The binder covers a patch of the ATP synthase epsilon chain from Gammaproteobacteria where a β-strand offers its backbone for pairing. Hydrophobic side chains lie alongside, and the strand runs on into a loop with polar groups of its own.

The target sequence: MINISFISQEKTLFEGEAKMVVMDGQEGQLGIVKGHSPLLAILKPGPVRMIQESGEQVFFTNGGFAEVQPESITILVDSAVRADDLDEAKILKAKEEAEKLLKDKKDQKDFAEVSSQLNQSLSQLRAIEALKKNVKLKS

Our starting minibinder, 84 residues long: PPKFRAEFPGGEFRIFEDKYVEFRIDPDKAGNDEEVRVGVPNLRFEVNLNDPEGLEKIRFILKDIVGYSEESVEKIVSAVERAI

Predicted structure:
């Protein structure tokens, strides 16, 4: 079990232990278990999955970084929310609206903002999907 | 530089002198092998081979996180065992 400190700004979001932590790094998804060599990773917006004996806890983050040591991991993010607290219907609606705006191609100023909003919605949906793993259809 | 390197469908592993094994998983490189398909584009992880639970951690990750079949997991783990 690896010790976890999950911190947003000046607030601790989670503190505990996990079998494994899975995060989105700059070069792809990273899996951290106890004994992993020291690492400083920059995190992309996406899910942080803490895999525990009792189940899995999933947070969505808007990015941050992780300091990995063999016995512990510290995750510092700008913002995070439990995937359980995400409103899937609202996020799907936001995704669809952003896709419509990008297809319209009306405004270069809005393009970057709308693209960022779409990427955030997609990352939130990935966190929701990670939470839904135990209801996954049989292959 | 690694002491040993091997490839398998959807990834590779490398064993280093400091007794770590590094895995780099890319399900897209498995072609049409449906056993390797996972919902993520890549996964990098490493395990300390000095840990008596090291091989069990590799089995857990390959099966439960990546999604390899038990048959494929045992082939990969056996290759790691032969290399150490």
């Amino acid at each position: 079990m690896i010790n976890i400190s999950f911190i947003s700004q000046e607030k601790t979001l989670f503190e505990g232990e996990a079998k494994m932590v899975v995060m989105d790094g700059q070069e792809g998804q990273l899996g951290i278990v106890k004994g992993h060599s020291p690492l400083l990773a920059i995190l992309k917006p996406g899910p942080v999955r803490m895999i525990q004996e009792s189940g899995e806890q999933v947070f969505f983050t808007n990015g941050g970084f992780a300091e990995v040591q063999p016995e512990s991991i510290t995750i510092l993010v700008d913002s995070a929310v439990r995937a359980d607290d995400l409103d899937e219907a609202k996020i799907l609606k936001a995704k669809e609206e952003a896709e419509k705006l990008l297809k319209d191609k009306k405004d270069q100023k809005d393009f970057a903002e709308v693209s960022s909003q779409l990427n955030q919605s997609l990352s939130q949906l990935r966190a929701i999907e990670a939470l839904k793993k135990n209801v996954k259809l049989k292959s | 530089p690694p002491k040993f390197r091997a490839e398998f469908p959807g990834g590779e592993f490398r064993i280093f002198e400091d007794k770590y094994v590094e895995f780099r998983i890319d399900p897209d490189k498995a072609g049409n092998d449906e056993e390797v398909r996972v919902g993520v584009p890549n996964l990098r992880f490493e395990v300390n081979l000095n840990d008596p639970e090291g091989l069990e951690k590799i089995r857990f990750i390959l099966k439960d996180i990546v999604g390899y079949s038990e048959e494929s997991v045992e082939k990969i783990v056996s290759a790691v065992e032969r290399a150490i």

All structures and binding effects here are computed, and only experiments could confirm them. Each mutant is made from the parent sequence, meaning the best binder so far.

Take Y20K, N32R and E46A. Binder Tyr20 hydrogen-bonds to the backbone of target Gly35 and touches Ser37. Binder Glu46 lies against target His36 and hydrogen-bonds to Ser37, while binder Asn32 has no regular partner. Gain, loss, or wash?

Prediction: A large loss, with no reliable binding position. Removing two side chains that hold the same target loop is the likely cause.

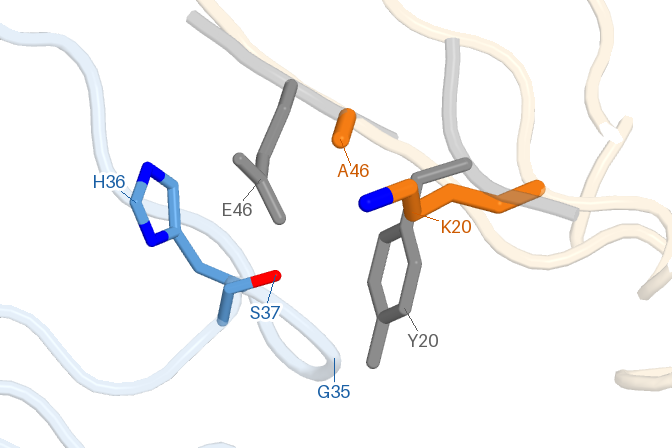
E46A and Y20K beside target Gly35, His36 and Ser37, with old side chains gray, new ones orange and target residues blue. Dashes in these pictures mark polar contacts in a single prediction; the text follows the consensus of the predictions, so the two can differ.

E46L alone replaces the glutamate facing target His36 and Ser37. Does it leave binding unchanged?

Prediction: No, binding drops sharply, and the binder's placement becomes uncertain. Leucine has similar bulk but no hydrogen-bonding side chain, which suggests that the bonds to target Ser37 matter.

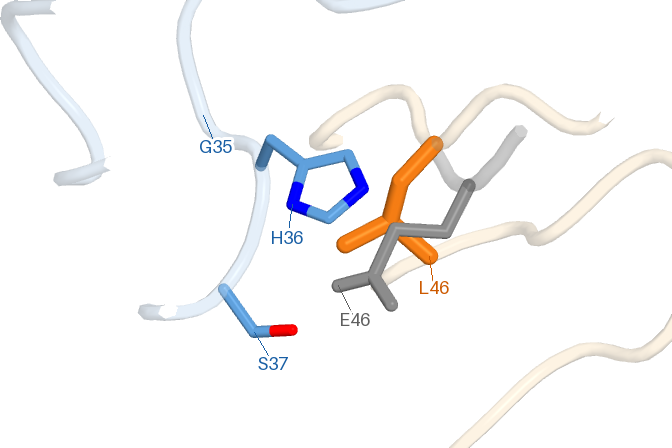
E46L beside target Gly35, His36 and Ser37.

Now consider R44K, E46D, F60Y and I65L. Binder Arg44 forms a salt bridge with target Glu27 and pairs its backbone with Gln29 and Gly31. Binder Glu46 holds target Ser37, while binder Phe60 and Ile65 touch target Lys19 and Ile51, respectively. Is this mutant predicted to bind more strongly?

Prediction: No, it appears to bind far more weakly, with no convincing complex. Each mutation is conservative, but aspartate, for example, may be too short to reach target Ser37.

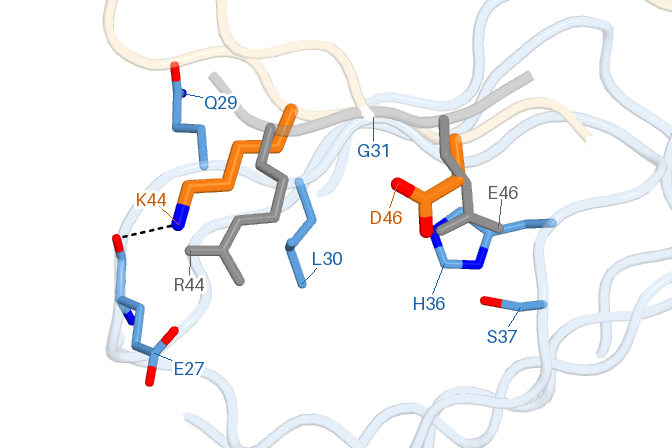
R44K and E46D with target Glu27, Gln29, Gly31, His36 and Ser37.

Do L43F, V47I, F60K and I61F cost us anything? Binder Leu43 rests on target Gln29 and Leu30, binder Val47 grazes target Val33, and binder Phe60 and Ile61 meet target Lys19 and Met20.

Prediction: Yes, a great deal of binding is lost, and no dependable arrangement emerges. Three larger side chains may crowd the interface, and the new lysine may repel target Lys19.

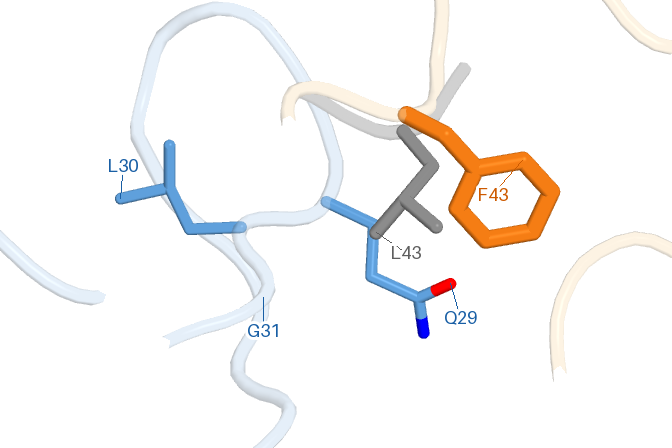
L43F overlaid on the parent's pose, near target Gln29, Leu30 and Gly31.

Should we expect V40N, N42I, R44Y and F45H to boost binding? Binder Val40 touches target Gln29, and binder Asn42 brushes target Gly28 and Gln29. Binder Arg44 supplies the salt bridge and strand pairing, and binder Phe45 covers target Gly31.

Prediction: No, expect a steep decline. The binder has no clear position, perhaps because so much changes in and beside its pairing strand.

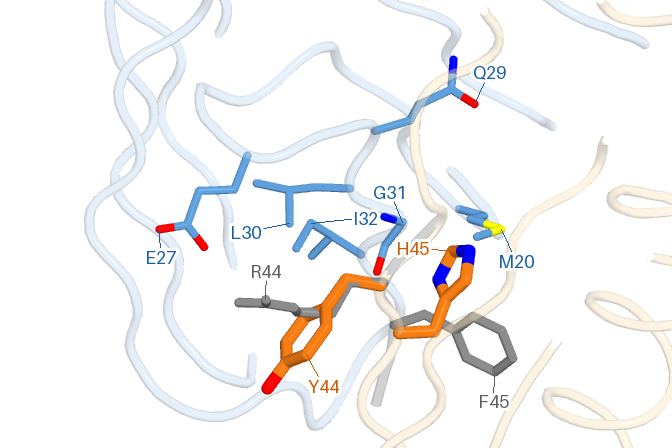
R44Y and F45H overlaid on the parent's pose, near target Met20, Glu27, Gln29 and Gly31.

A quick check on V47M, where the valine only skims target Val33: gain, loss, or wash?

Prediction: A large loss, without a trustworthy complex. So light a contact does not explain it, though the longer methionine might disturb packing around the binder's strand.

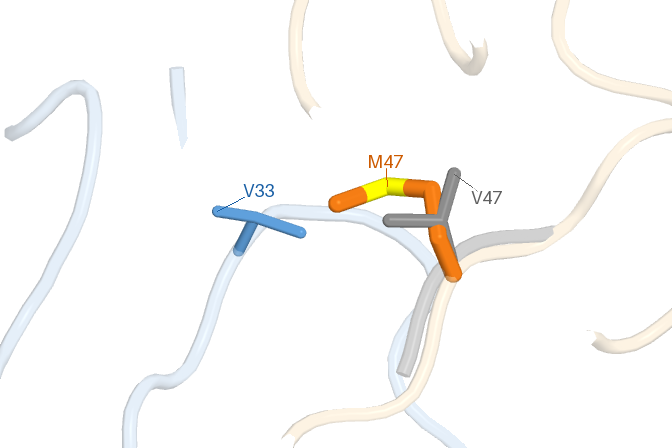
V47M overlaid on the parent's pose, near target Val33.

N42Q lengthens a loop side chain that lightly touches target Gly28 and Gln29. Does binding stay the same?

Prediction: No, binding goes up, and this mutant becomes the parent sequence. Binder Gln42 makes a backbone-to-backbone hydrogen bond with target Gln29, and binder Pro41 settles against that same residue. Because the new bond uses the backbone, the benefit probably comes from a loop shape that extends the strand pairing.

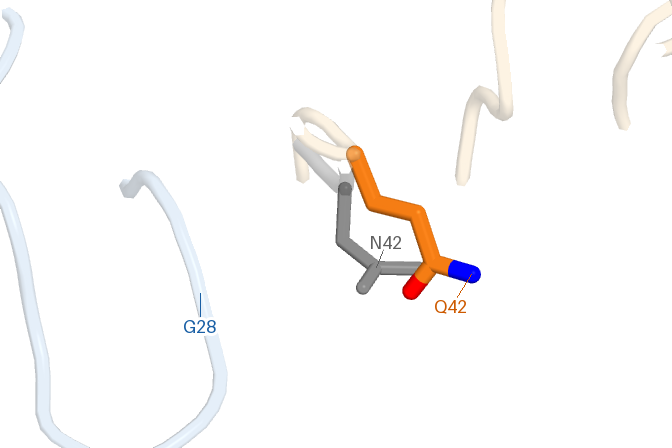
N42Q beside target Gly28.

Next come G39T, P41Y, Q42N and I65V. Binder Gly39 has no stable contact, binder Pro41 and Gln42 engage target Gln29, and binder Ile65 lies on target Met20 and Ile51. Is this mutant predicted to bind more strongly?

Prediction: Yes, it appears to, and all four mutations enter the parent sequence. Binder Tyr41 hydrogen-bonds to target Asp24, lies against Gln29 and Arg126, and bonds to Gln29 through its backbone. Binder Thr39 hydrogen-bonds to target Gln29, Arg49 and Asn134. The restored binder Asn42 keeps the backbone bond, so glutamine is not required for it, and binder Val65 keeps both hydrophobic partners. Elsewhere, binder Arg44 reaches target His36, and binder Phe45 reaches target Met20. The wider interface plausibly explains the gain, though no single mutation can claim it.

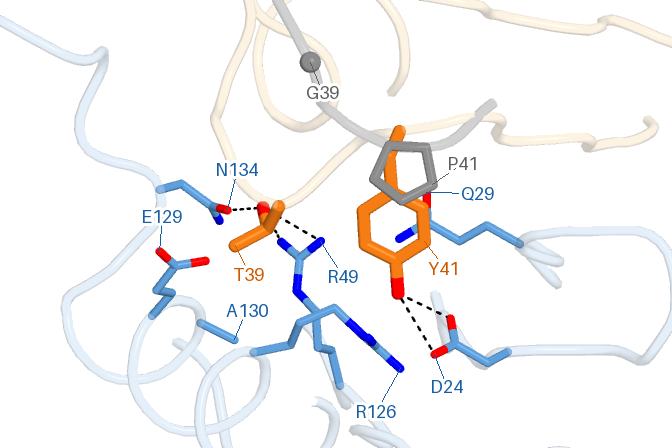
P41Y and G39T with target Asp24, Gln29, Arg49, Arg126 and Asn134.

V36K puts a charge at a loop position with no lasting target contact. Does it cost us any binding?

Prediction: No cost; binding holds, and the parent sequence stays. The lysine finds no partner either, consistent with a position outside the interface. Binder Tyr20 leaves target Ser37 and binder Thr39 loses its backbone bond to target Gln29, apparently with little consequence.

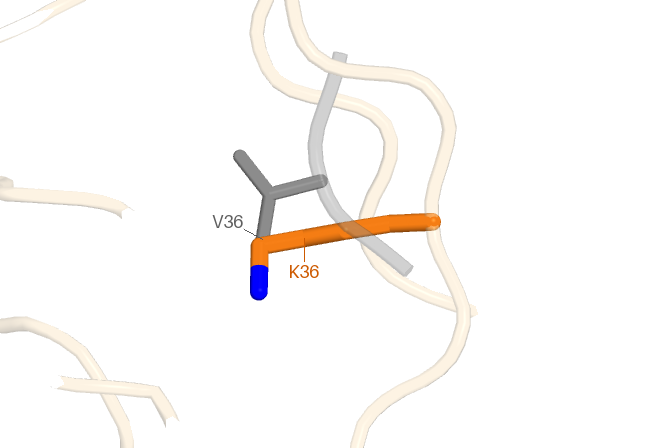
V36K, with no target residue near enough to draw.

Should we expect a boost from Y20Q, R37Y, K57W and I61F? Binder Tyr20 and Ile61 touch target Ser37 and Met20, respectively, while binder Arg37 and Lys57 hydrogen-bond to the target backbone at Asn134 and Lys34.

Prediction: No, expect much weaker binding, with no settled placement. Aromatic rings may be unable to replace the bonds made by long, flexible side chains, and phenylalanine may fit poorly against target Met20.

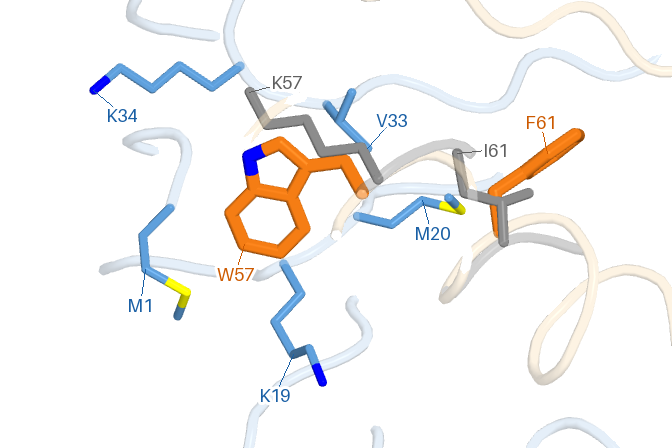
K57W and I61F with target Lys19, Met20, Val33 and Lys34.

Try P1M, V36K and T39G. Binder Pro1 and Val36 make no consistent contact, but binder Thr39 bonds to target Gln29, Arg49 and Asn134 and touches Ala130. Gain, loss, or wash?

Prediction: A wash, so the parent sequence stands. Binder Gly39 keeps only the backbone bond to target Gln29. Binder Asn42 gains a bond to the backbone of target Glu27, and binder Leu43 leaves target Leu30. The threonine's contacts may be worth less than they look, or the new bond may offset their loss.

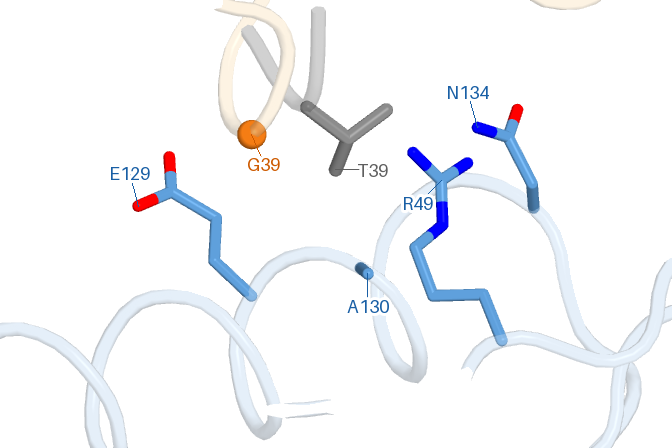
T39G near target Arg49, Ala130 and Asn134.

Do Y20F, Y41F and F45D leave binding unchanged? Binder Tyr20 touches target Ser37, binder Tyr41 hydrogen-bonds to target Asp24, and binder Phe45 sits over target Met20 and Gly31.

Prediction: No, binding falls a long way, and the complex is poorly defined. Burying a charged aspartate where a ring sat is probably costly, and losing the hydroxyl that meets target Asp24 may add to it.

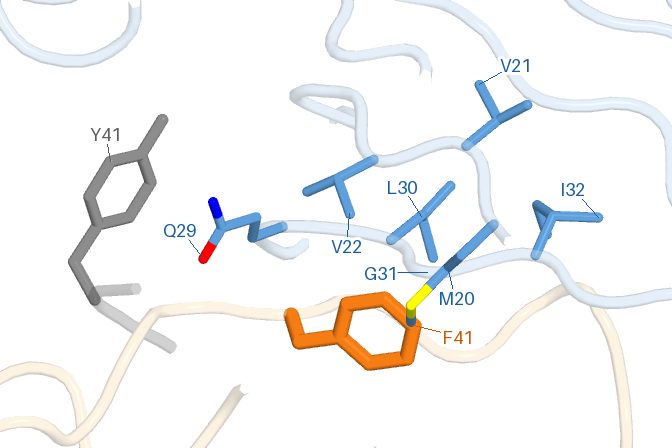
Y41F overlaid on the parent's pose, with target Met20, Val22, Gln29 and Gly31.

Now combine V36K, T39G and G54Y. Neither binder Val36 nor the helix residue Gly54 holds the target, whereas binder Thr39 meets target Gln29, Arg49, Ala130 and Asn134. Is stronger binding predicted?

Prediction: Yes, and all three mutations pass into the parent sequence. Binder Lys36 and Tyr54 make no persistent contact, and Gly39 retains its backbone bond to target Gln29. The binder shifts, however: its Asn48 now rests on target Gly35 and bonds to that backbone, and its Asn42 bonds to the backbone of target Glu27. Binder Tyr20 and Leu43 let go of target Ser37 and Leu30. Since V36K and T39G are neutral alongside P1M, G54Y is the likeliest contributor, perhaps acting indirectly by steadying the helix.

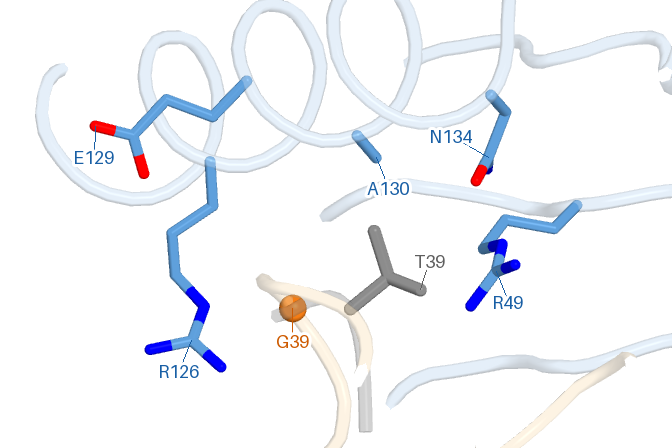
T39G near target Arg49, Arg126, Ala130 and Asn134.

Binder Arg37 hydrogen-bonds to target Asn134 but sits near the like charge of target Arg49. Does R37K cost us anything?

Prediction: No, binding holds about level, and the parent sequence keeps its arginine. Lysine makes no sustained contact, so the lost bond and the eased repulsion may cancel.

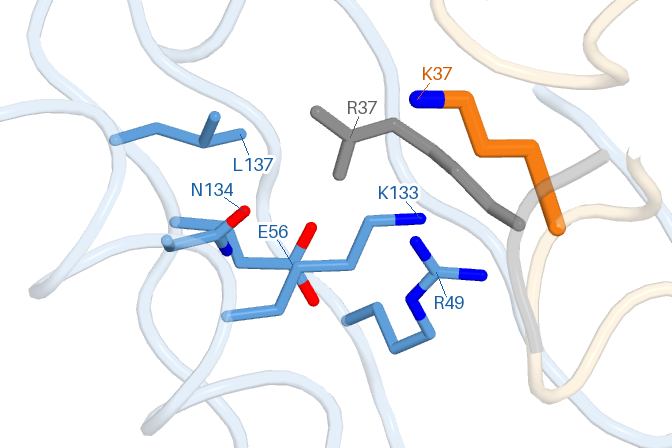
R37K near target Arg49, Glu56, Lys133 and Asn134.

Should we expect G39E, F45N and I61L to boost binding? The backbone of binder Gly39 bonds to target Gln29, binder Phe45 covers target Met20 and Gly31, and binder Ile61 also touches target Met20.

Prediction: No, expect a large decline and no credible docking. Asparagine is probably a poor cover for this nonpolar patch, although the other mutations may share the blame.

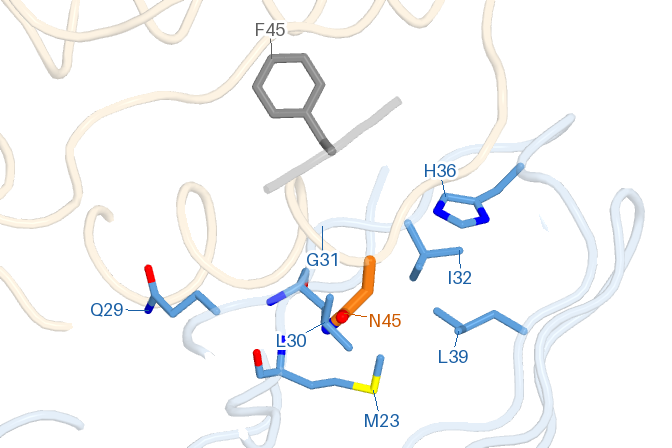
F45N overlaid on the parent's pose, near target Leu30, Gly31, Ile32 and His36.

Consider Y41R, E46A, N48Q and K57R. In that order, the old side chains hydrogen-bond to target Asp24, Ser37, Gly35 and Lys34. Gain, loss, or wash?

Prediction: A large loss. The binder still docks, but those bonds disappear. Its Arg41 keeps only a backbone bond to target Gln29, its Gln48 merely rests on target Gly35, and its Ala46 and Arg57 make glancing contacts. Binder Arg44 also loses target His36. A new contact between binder Phe60 and target Ile51 seems unable to make up for the missing polar network.

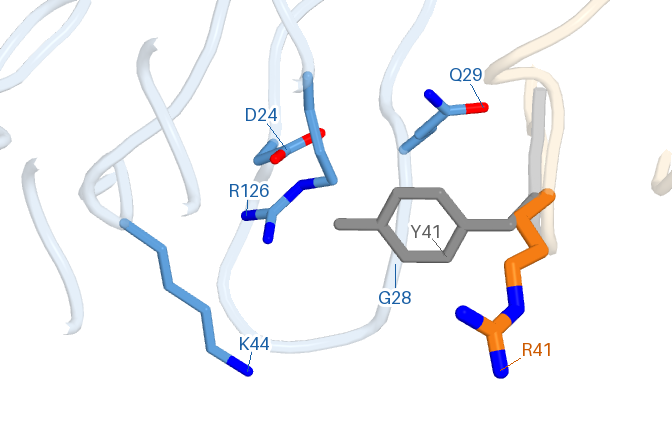
Y41R with target Asp24, Gly28, Gln29 and Arg126.

The best design overall is the mutant made with V36K, T39G and G54Y. It differs from the start by V36K, P41Y, G54Y and I65V, since binder positions 39 and 42 have reverted. It is predicted to bind far better than the start, with a confidently modelled interface.

Its sequence: PPKFRAEFPGGEFRIFEDKYVEFRIDPDKAGNDEEKRVGVYNLRFEVNLNDPEYLEKIRFILKDVVGYSEESVEKIVSAVERAI

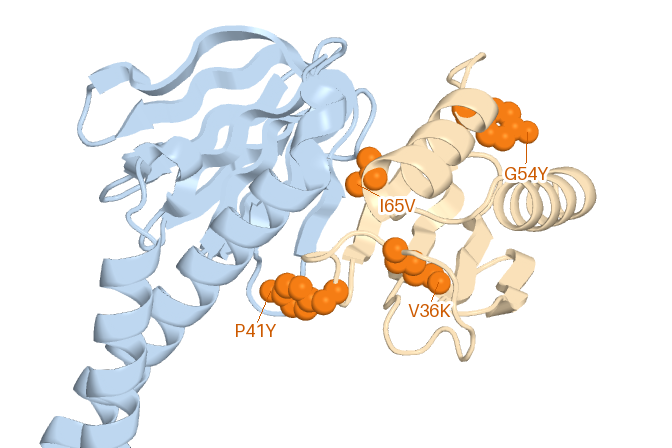
The final complex, with the target pale blue, the binder pale orange and side chains that differ from the start as orange spheres.

So what does this target want? The predictions favor a binder strand that pairs with target Gln29 and Gly31 through the backbone of binder positions 42 and 44. At one end, they favor a tyrosine at binder position 41 reaching target Asp24. At the other, they favor a glutamate at binder position 46 holding target Ser37, supported by binder Asn48 and Lys57 on the same loop's backbone. Alongside, binder Phe45, Ile61 and Val65 give hydrophobic cover to target Met20 and Ile51, and binder Tyr54 may help indirectly.

Binder positions 36, 37 and 39 tolerate some change. The predictions argue against shortening binder Glu46 or making it nonpolar, and against methionine at binder position 47. On the less direct evidence of combined mutations, they also disfavor polar replacements for binder Phe45 and a bulky ring in place of binder Ile61.